Mutating a minibinder against an Acetobacter DUF1653 protein

The target is a DUF1653 domain-containing protein from Acetobacter.

Target sequence: MKERFKVAIPPQAVEHLFIMNTHAQNMIDTTTPEHPRPGLYRHYKGGLYTVICVGRHSETEEWLVTYRSEALGSYWVRPLSMWQEHVNGTPRFTFIE

Starting binder: SPSPPVRIARAIGQDLIDNADDDSPAAAREFRRLALRQLLRMPAELRAEAIEVLERGAEELRKYGSSSSGIREVIRELRQ

Modelled complex:
């Protein structure tokens, strides 16, 4: 006796479950923005700063840039939107390498 | 090209100028505290290199209508 209790799941039900999993996964997507890249940046006034990483604030979901002042060795964090600001048409920070 | 100690002193001065009006007043004060701690340990000739950068940067801040009072206070402390 084969498959005494087998119940076939229709193909549409399987596809529906897959679509629901994809939507749930997209709702919790924590993909890090590709910019700013880790590396050396120049502030528009001339100083040098190294981007370490971009992280997500776990409660507000805001993206934050972690960076180091090359002159002082201190570590700082600022919102991604503020990192990317332009000051009088000039990017506040420009990637070097 | 400047020697490594001269480059460091100048870079610290430039970091102060970068952050004089970019961030919160609290962040600007912390940058000044950190810079003074490092610069005050340096010989007078290296402090003079940082002062040159700070004086140039303070003039630029004034030209843009930004306050330079914190930078001028740092210059005064470095000259003591």
């Amino acid at each position: 006796m084969k498959e005494r209790f087998k119940v076939a799941i229709p193909p549409q039900a399987v596809e529906h479950l897959f679509i629901m999993n994809t939507h749930a996964q997209n709702m919790i997507d924590t993909t890090t923005p590709e910019h700013p890249r880790p590396g050396l940046y120049r502030h528009y006034k001339g100083g040098l700063y190294t981007v370490i990483c971009v992280g997500r604030h776990s409660e507000t979901e805001e993206w934050l840039v972690t960076y180091r002042s090359e002159a002082l060795g201190s570590y700082w964090v600022r919102p991604l939107s503020m990192w990317q600001e332009h000051v009088n048409g000039t990017p506040r920070f420009t990637f070097i390498e | 090209s400047p020697s490594p100690p001269v480059r460091i002193a100048r870079a610290i001065g430039q970091d102060l100028i970068d952050n004089a009006d970019d961030d919160s007043p609290a962040a600007a004060r912390e940058f000044r505290r950190l810079a003074l701690r490092q610069l005050l340990r340096m010989p007078a000739e290296l402090r003079a290199e940082a002062i040159e950068v700070l004086e140039r940067g303070a003039e630029e801040l004034r030209k843009y209508g930004s306050s330079s009072s914190g930078i001028r206070e740092v210059i005064r402390e470095l000259r003591q």

Every structure and outcome here reflects a computer model's reading of the interface, and none comes from a lab measurement.

Round 1. I17T puts a smaller, polar side chain into the binder's first helix, where I17 only grazes target K45. Owing to I17T, the complex is predicted to weaken greatly. The model can no longer place the binder with confidence. So faint a contact does not explain the loss, and isoleucine may instead support the binder's own fold. The starting design remains the current lead.

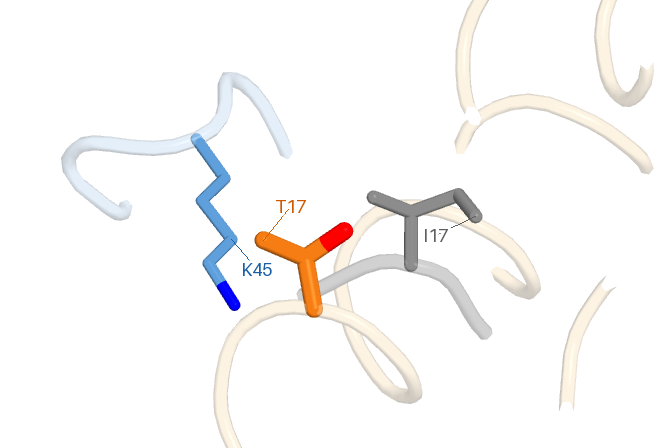
I17T is laid onto the earlier design's pose near target K45, with the old side chain in gray, the new one in orange and the target residue in blue. The close-ups each come from a single predicted structure, whose polar contacts are dashed; some don't hold up in repeat predictions, and the text doesn't count them.

Round 2. L34A trims a leucine in the binder's second helix that rests against target L72. Carrying L34A, the binder is expected to attach less firmly than the current lead. No reliable bound arrangement emerges. Alanine is probably too short to cover the same nonpolar surface, and L34 stays.

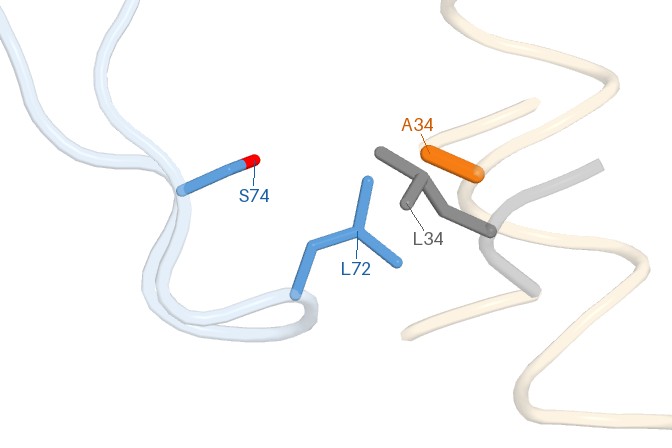
Binder mutation L34A is shown with target L72 and S74.

Round 3. A27L enlarges a second-helix alanine that hardly reaches target W76. The prediction for A27L: a better binder. L27 lies against W76, while binder L34 also gains contact with that ring and binder A11 meets target A71. Fuller nonpolar coverage of the tryptophan plausibly helps in this setting. The A27L variant becomes the current lead.

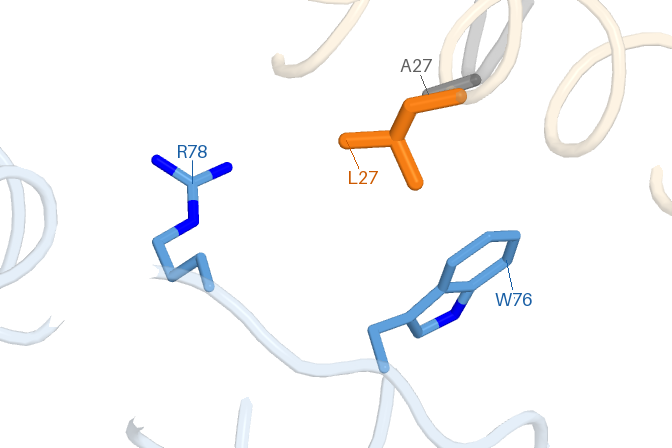
Binder mutation A27L is shown with target W76 and R78.

Round 4. N19R replaces a first-helix asparagine, hydrogen-bonded to target Y49, with a long, positive side chain. For the N19R variant, we'd expect binding to be much weaker than the current lead's. Its position on the target becomes uncertain. Arginine may be too long to keep the hydrogen bond, and nearby target R78 could repel it. N19 is retained.

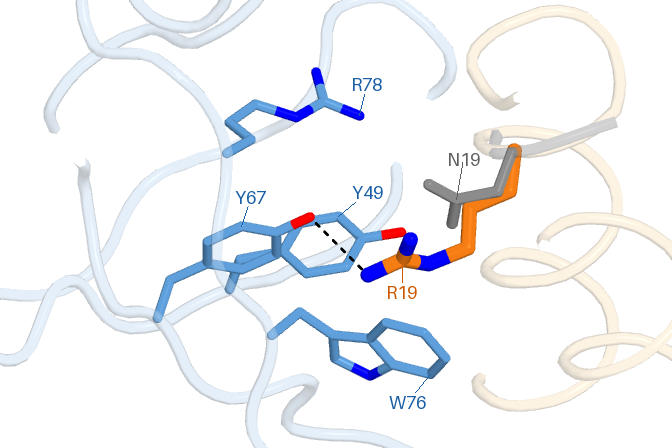
Binder mutation N19R appears among target Y49, Y67, W76 and R78.

Round 5. D18S shortens a first-helix aspartate that sits against target H43 and Y49 and hydrogen-bonds to Y49 and the backbone of G47. With D18S, the modelled complex weakens sharply. The model finds no convincing way to seat the binder. Serine likely lacks the reach and charge that let a carboxylate link these groups, so D18 stays.

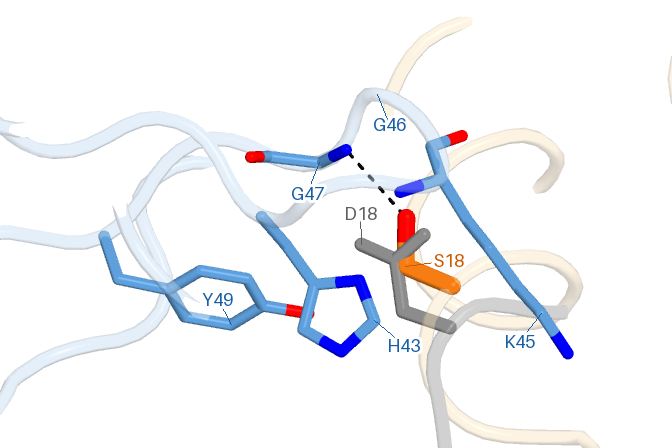
Binder mutation D18S is shown with target H43, K45, G46, G47 and Y49.

Round 6. F31Y adds a hydroxyl to a second-helix ring that lies against target L72 and W76. Carrying F31Y, the binder is predicted to hold the target less firmly. Y31 touches the same residues, so the contacts do not explain the decline. Perhaps the rigid ring holds its hydroxyl where it sheds water without finding a partner. The current lead is unchanged.

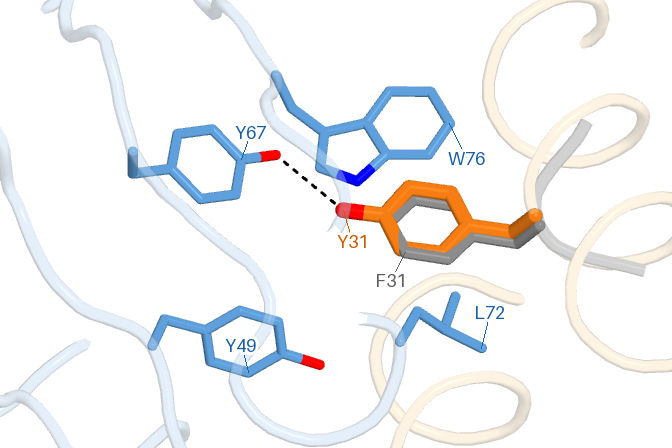
Binder mutation F31Y appears beside target Y49, Y67, L72 and W76.

Round 7. D21M exchanges an aspartate in a binder loop, salt-bridged to target K45, for nonpolar methionine. The computed verdict on D21M: a far worse binder. No trustworthy placement remains. Methionine cannot pair with lysine's positive charge, which suggests that this loop position needs an acid. The mutation is dropped.

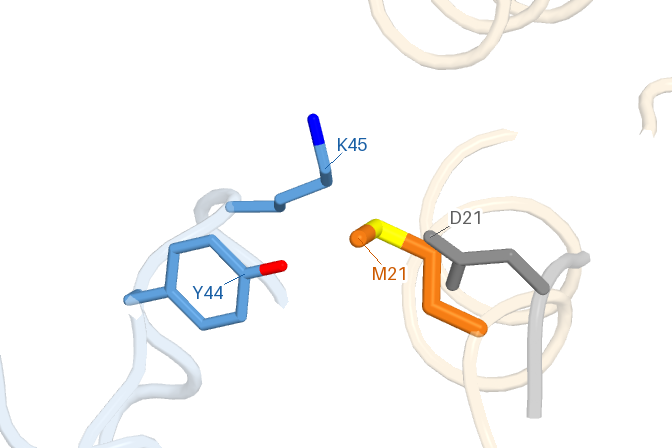
Binder mutation D21M is shown with target Y44 and K45.

Round 8. Q14M removes the amide from a first-helix glutamine that hydrogen-bonds to the backbone of target K45 and leans on G46. For this variant, we'd expect far weaker binding than the current lead's. The model cannot settle on a bound structure. Methionine is similar in length, so the missing polar group is the likely cause. Q14 stays.

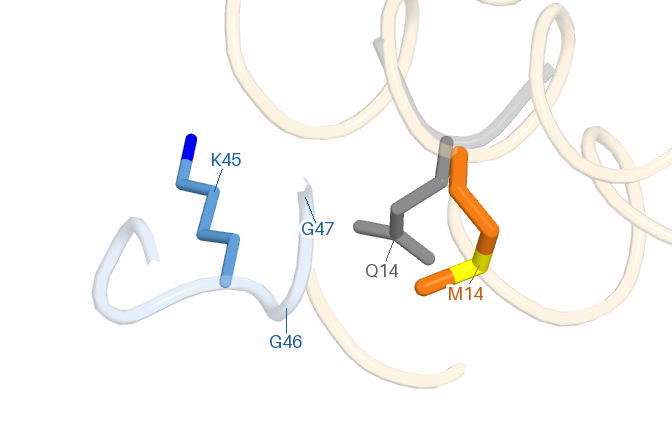
Binder mutation Q14M appears next to target K45, G46 and G47.

Round 9. Y64E places an acid in the binder's third helix, where Y64 has no consistent contact with the target. Owing to Y64E, the complex is predicted to strengthen. E64 forms a salt bridge with target K45, and this added charge pairing probably accounts for the gain. The current lead is now A27L/Y64E.

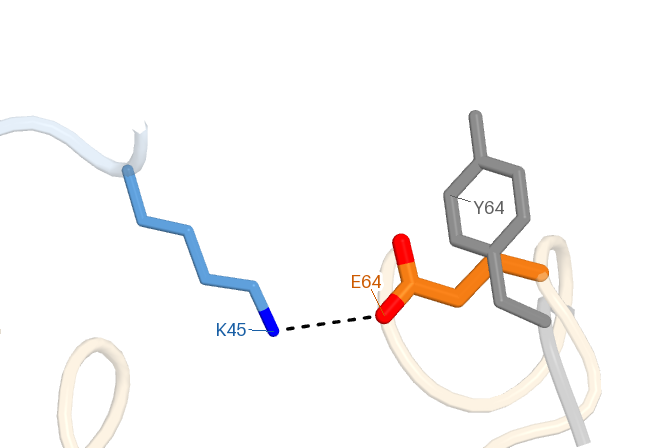
Binder mutation Y64E is shown with target K45.

Round 10. F31R swaps the second-helix phenylalanine resting on target L72 and W76 for a flexible, positive side chain. Carrying F31R, the binder is expected to attach much more firmly. R31 keeps contact with W76 but leaves L72, and binder D22 gains a salt bridge with target R92. Packing is lost between binder D15 and target A71, binder E30 and target W76, and binder Q38 and target L72. Arginine can lie along an aromatic ring while adjusting its polar tip more freely than tyrosine can. That freedom, together with the new salt bridge, may outweigh the lost packing. The current lead becomes A27L/F31R/Y64E.

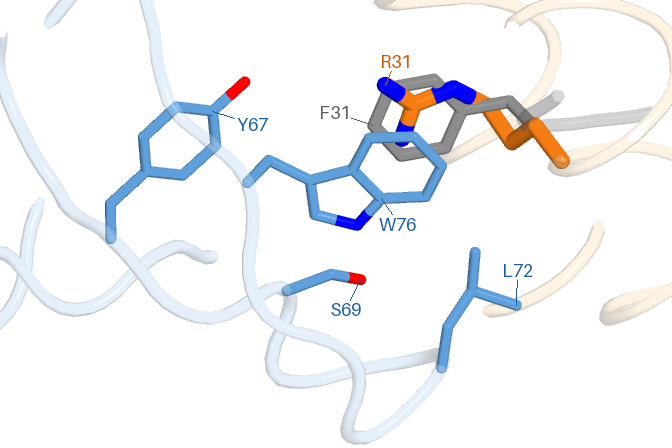
Binder mutation F31R appears among target Y67, S69, L72 and W76.

Round 11. D15V puts a branched, nonpolar residue in the first helix, where D15 hydrogen-bonds to target Y49 and S69 and sits against Y49 and L72. The forecast for D15V: a much worse binder. V15 keeps only the L72 contact. Binder L34 also meets L72, and binder R31 comes near the similarly charged target R78. Losing the hydrogen bonds probably contributes, as may losing the negative charge. D15 is kept.

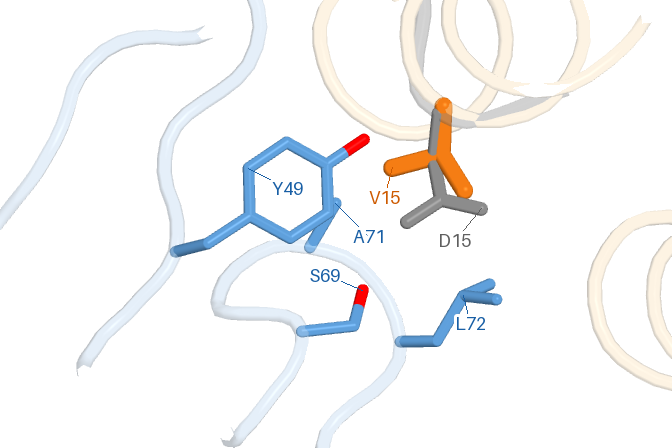
Binder mutation D15V is shown with target Y49, S69, A71 and L72.

Round 12. D15N turns the same aspartate, the partner of target Y49, S69 and L72, into a neutral amide of similar shape. For the D15N variant, we'd expect binding to fall far below the current lead's. N15 still hydrogen-bonds to Y49 and S69 and touches L72, though it no longer packs against Y49. Valine and asparagine both remove the charge, which suggests that the carboxylate itself matters. The current lead stands.

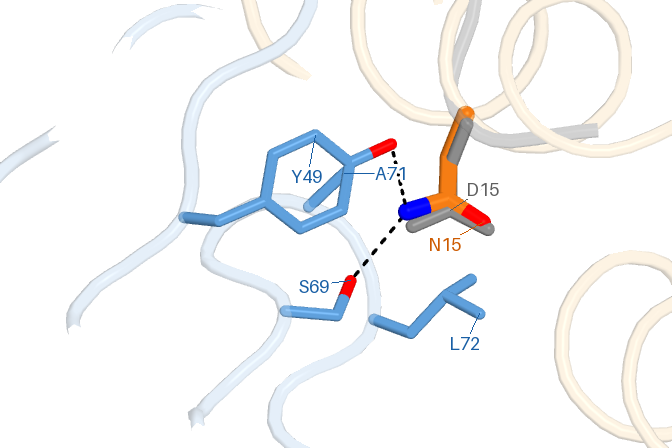
Binder mutation D15N appears beside target Y49, S69, A71 and L72.

Round 13. L27A restores the starting alanine in the second helix, removing the leucine that lies against target W76. With L27A, the modelled complex strengthens. A27 only brushes W76, and binder L34 loses contact with that ring. However, binder E30 returns to W76, while binder R31 hydrogen-bonds to target Y67 and reaches L72. Leucine appears to suit the design with F31, whereas alanine may give R31 room to settle, so a mutation's value can depend on its neighbors. The current lead becomes F31R/Y64E.

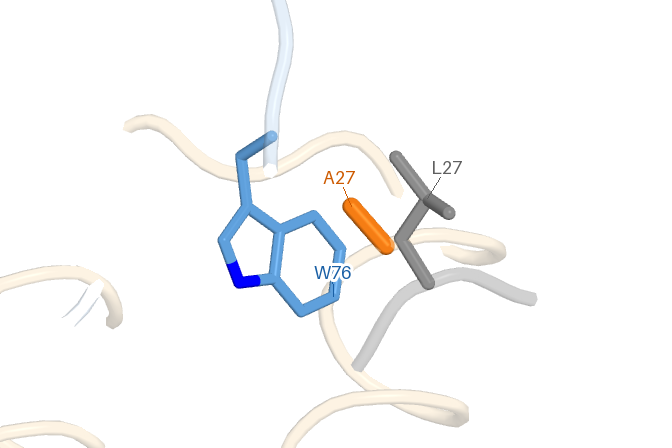
Binder mutation L27A is shown with target W76.

Round 14. D21E lengthens the binder's loop aspartate, which in the current lead pairs with target R92. The prediction for D21E: essentially no change in binding. E21 forms its salt bridge with target K45 instead. Considered alongside D21M, this suggests that negative charge matters more here than exact length or partner. D21 stays.

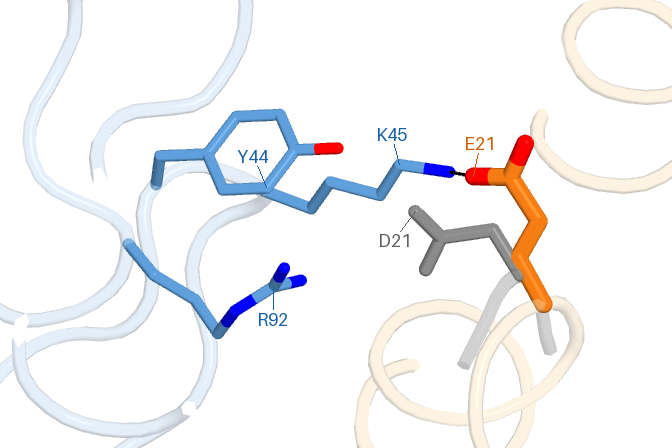
Binder mutation D21E appears with target Y44, K45 and R92.

Round 15. Q14E converts the first-helix glutamine, still bonded to the backbone of target K45 and resting on G46, into an acid. Carrying Q14E, the binder is predicted to attach less firmly. E14 merely skims target G46 and G47, and the hydrogen bond is gone. Neither glutamate nor methionine offers a side-chain donor to a backbone carbonyl, which could explain why both fall short. Q14 is retained.

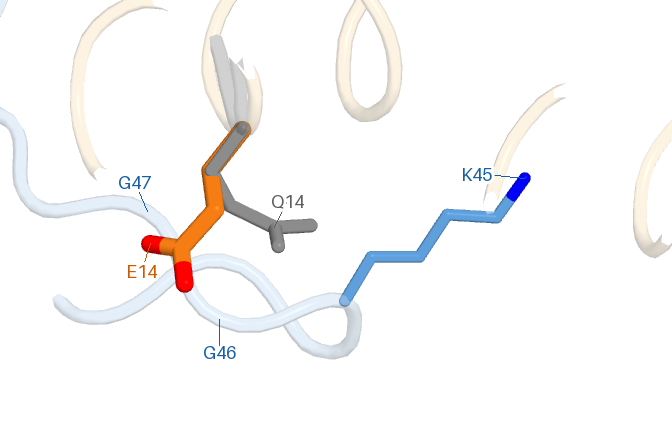
Binder mutation Q14E is shown with target K45, G46 and G47.

Round 16. A27M puts a long, flexible side chain in place of the second-helix alanine at the edge of target W76. For the A27M variant, we'd expect binding about on par with the current lead's. Binder M27 and L34 now meet W76, but binder E30 leaves it, and binder R31 loses target Y67 and L72. These changes may roughly cancel. The contacts do not explain why methionine is tolerated beside R31 when leucine carries a cost, though its flexibility could help. A27 stays.

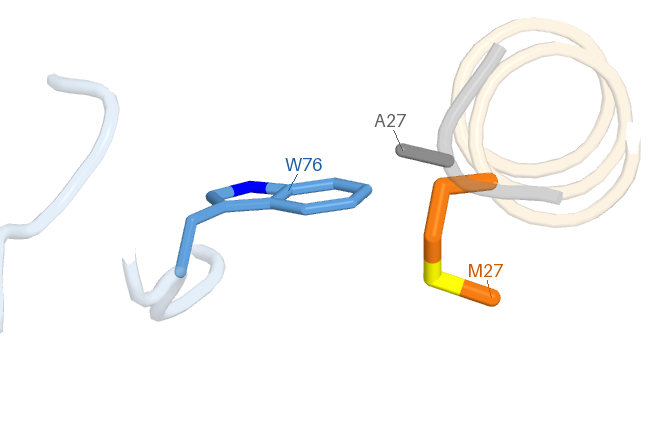
Binder mutation A27M appears next to target W76.

The best design overall is F31R/Y64E, which is predicted to bind far better than the starting design and has a confidently modelled interface.

Final binder: SPSPPVRIARAIGQDLIDNADDDSPAAARERRRLALRQLLRMPAELRAEAIEVLERGAEELRKEGSSSSGIREVIRELRQ

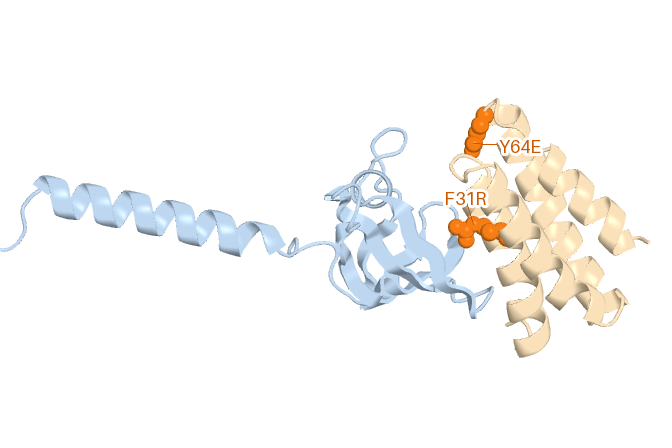
The whole final complex is shown with the target in pale blue, the binder in pale orange and the changed side chains, R31 and E64, as orange spheres.

The predictions favor a binder whose first helix carries closely matched polar groups. Glutamine at 14 serves the backbone of target K45, aspartate at 15 engages Y49 and S69, aspartate at 18 meets H43, G47 and Y49, and asparagine at 19 bonds to Y49 and R78. Around these, the target's positive residues favor acids: binder D21 pairs with R92, D22 with R78 and R92, and E64 with K45. Glutamate does about as well at 21, while the role of D22, which also lies near the negative target E85, rests on contacts alone.

At target W76, L72 and Y67, the predictions favor arginine at binder position 31 despite its closeness to target R78, with alanine or methionine at 27. They also favor keeping binder I17 and L34, although each is tested only in the starting design. The binder changes they disfavor are removing the charge at 15, 18 or 21, losing the amide at 14, placing arginine at 19 or tyrosine at 31, and combining leucine at 27 with R31.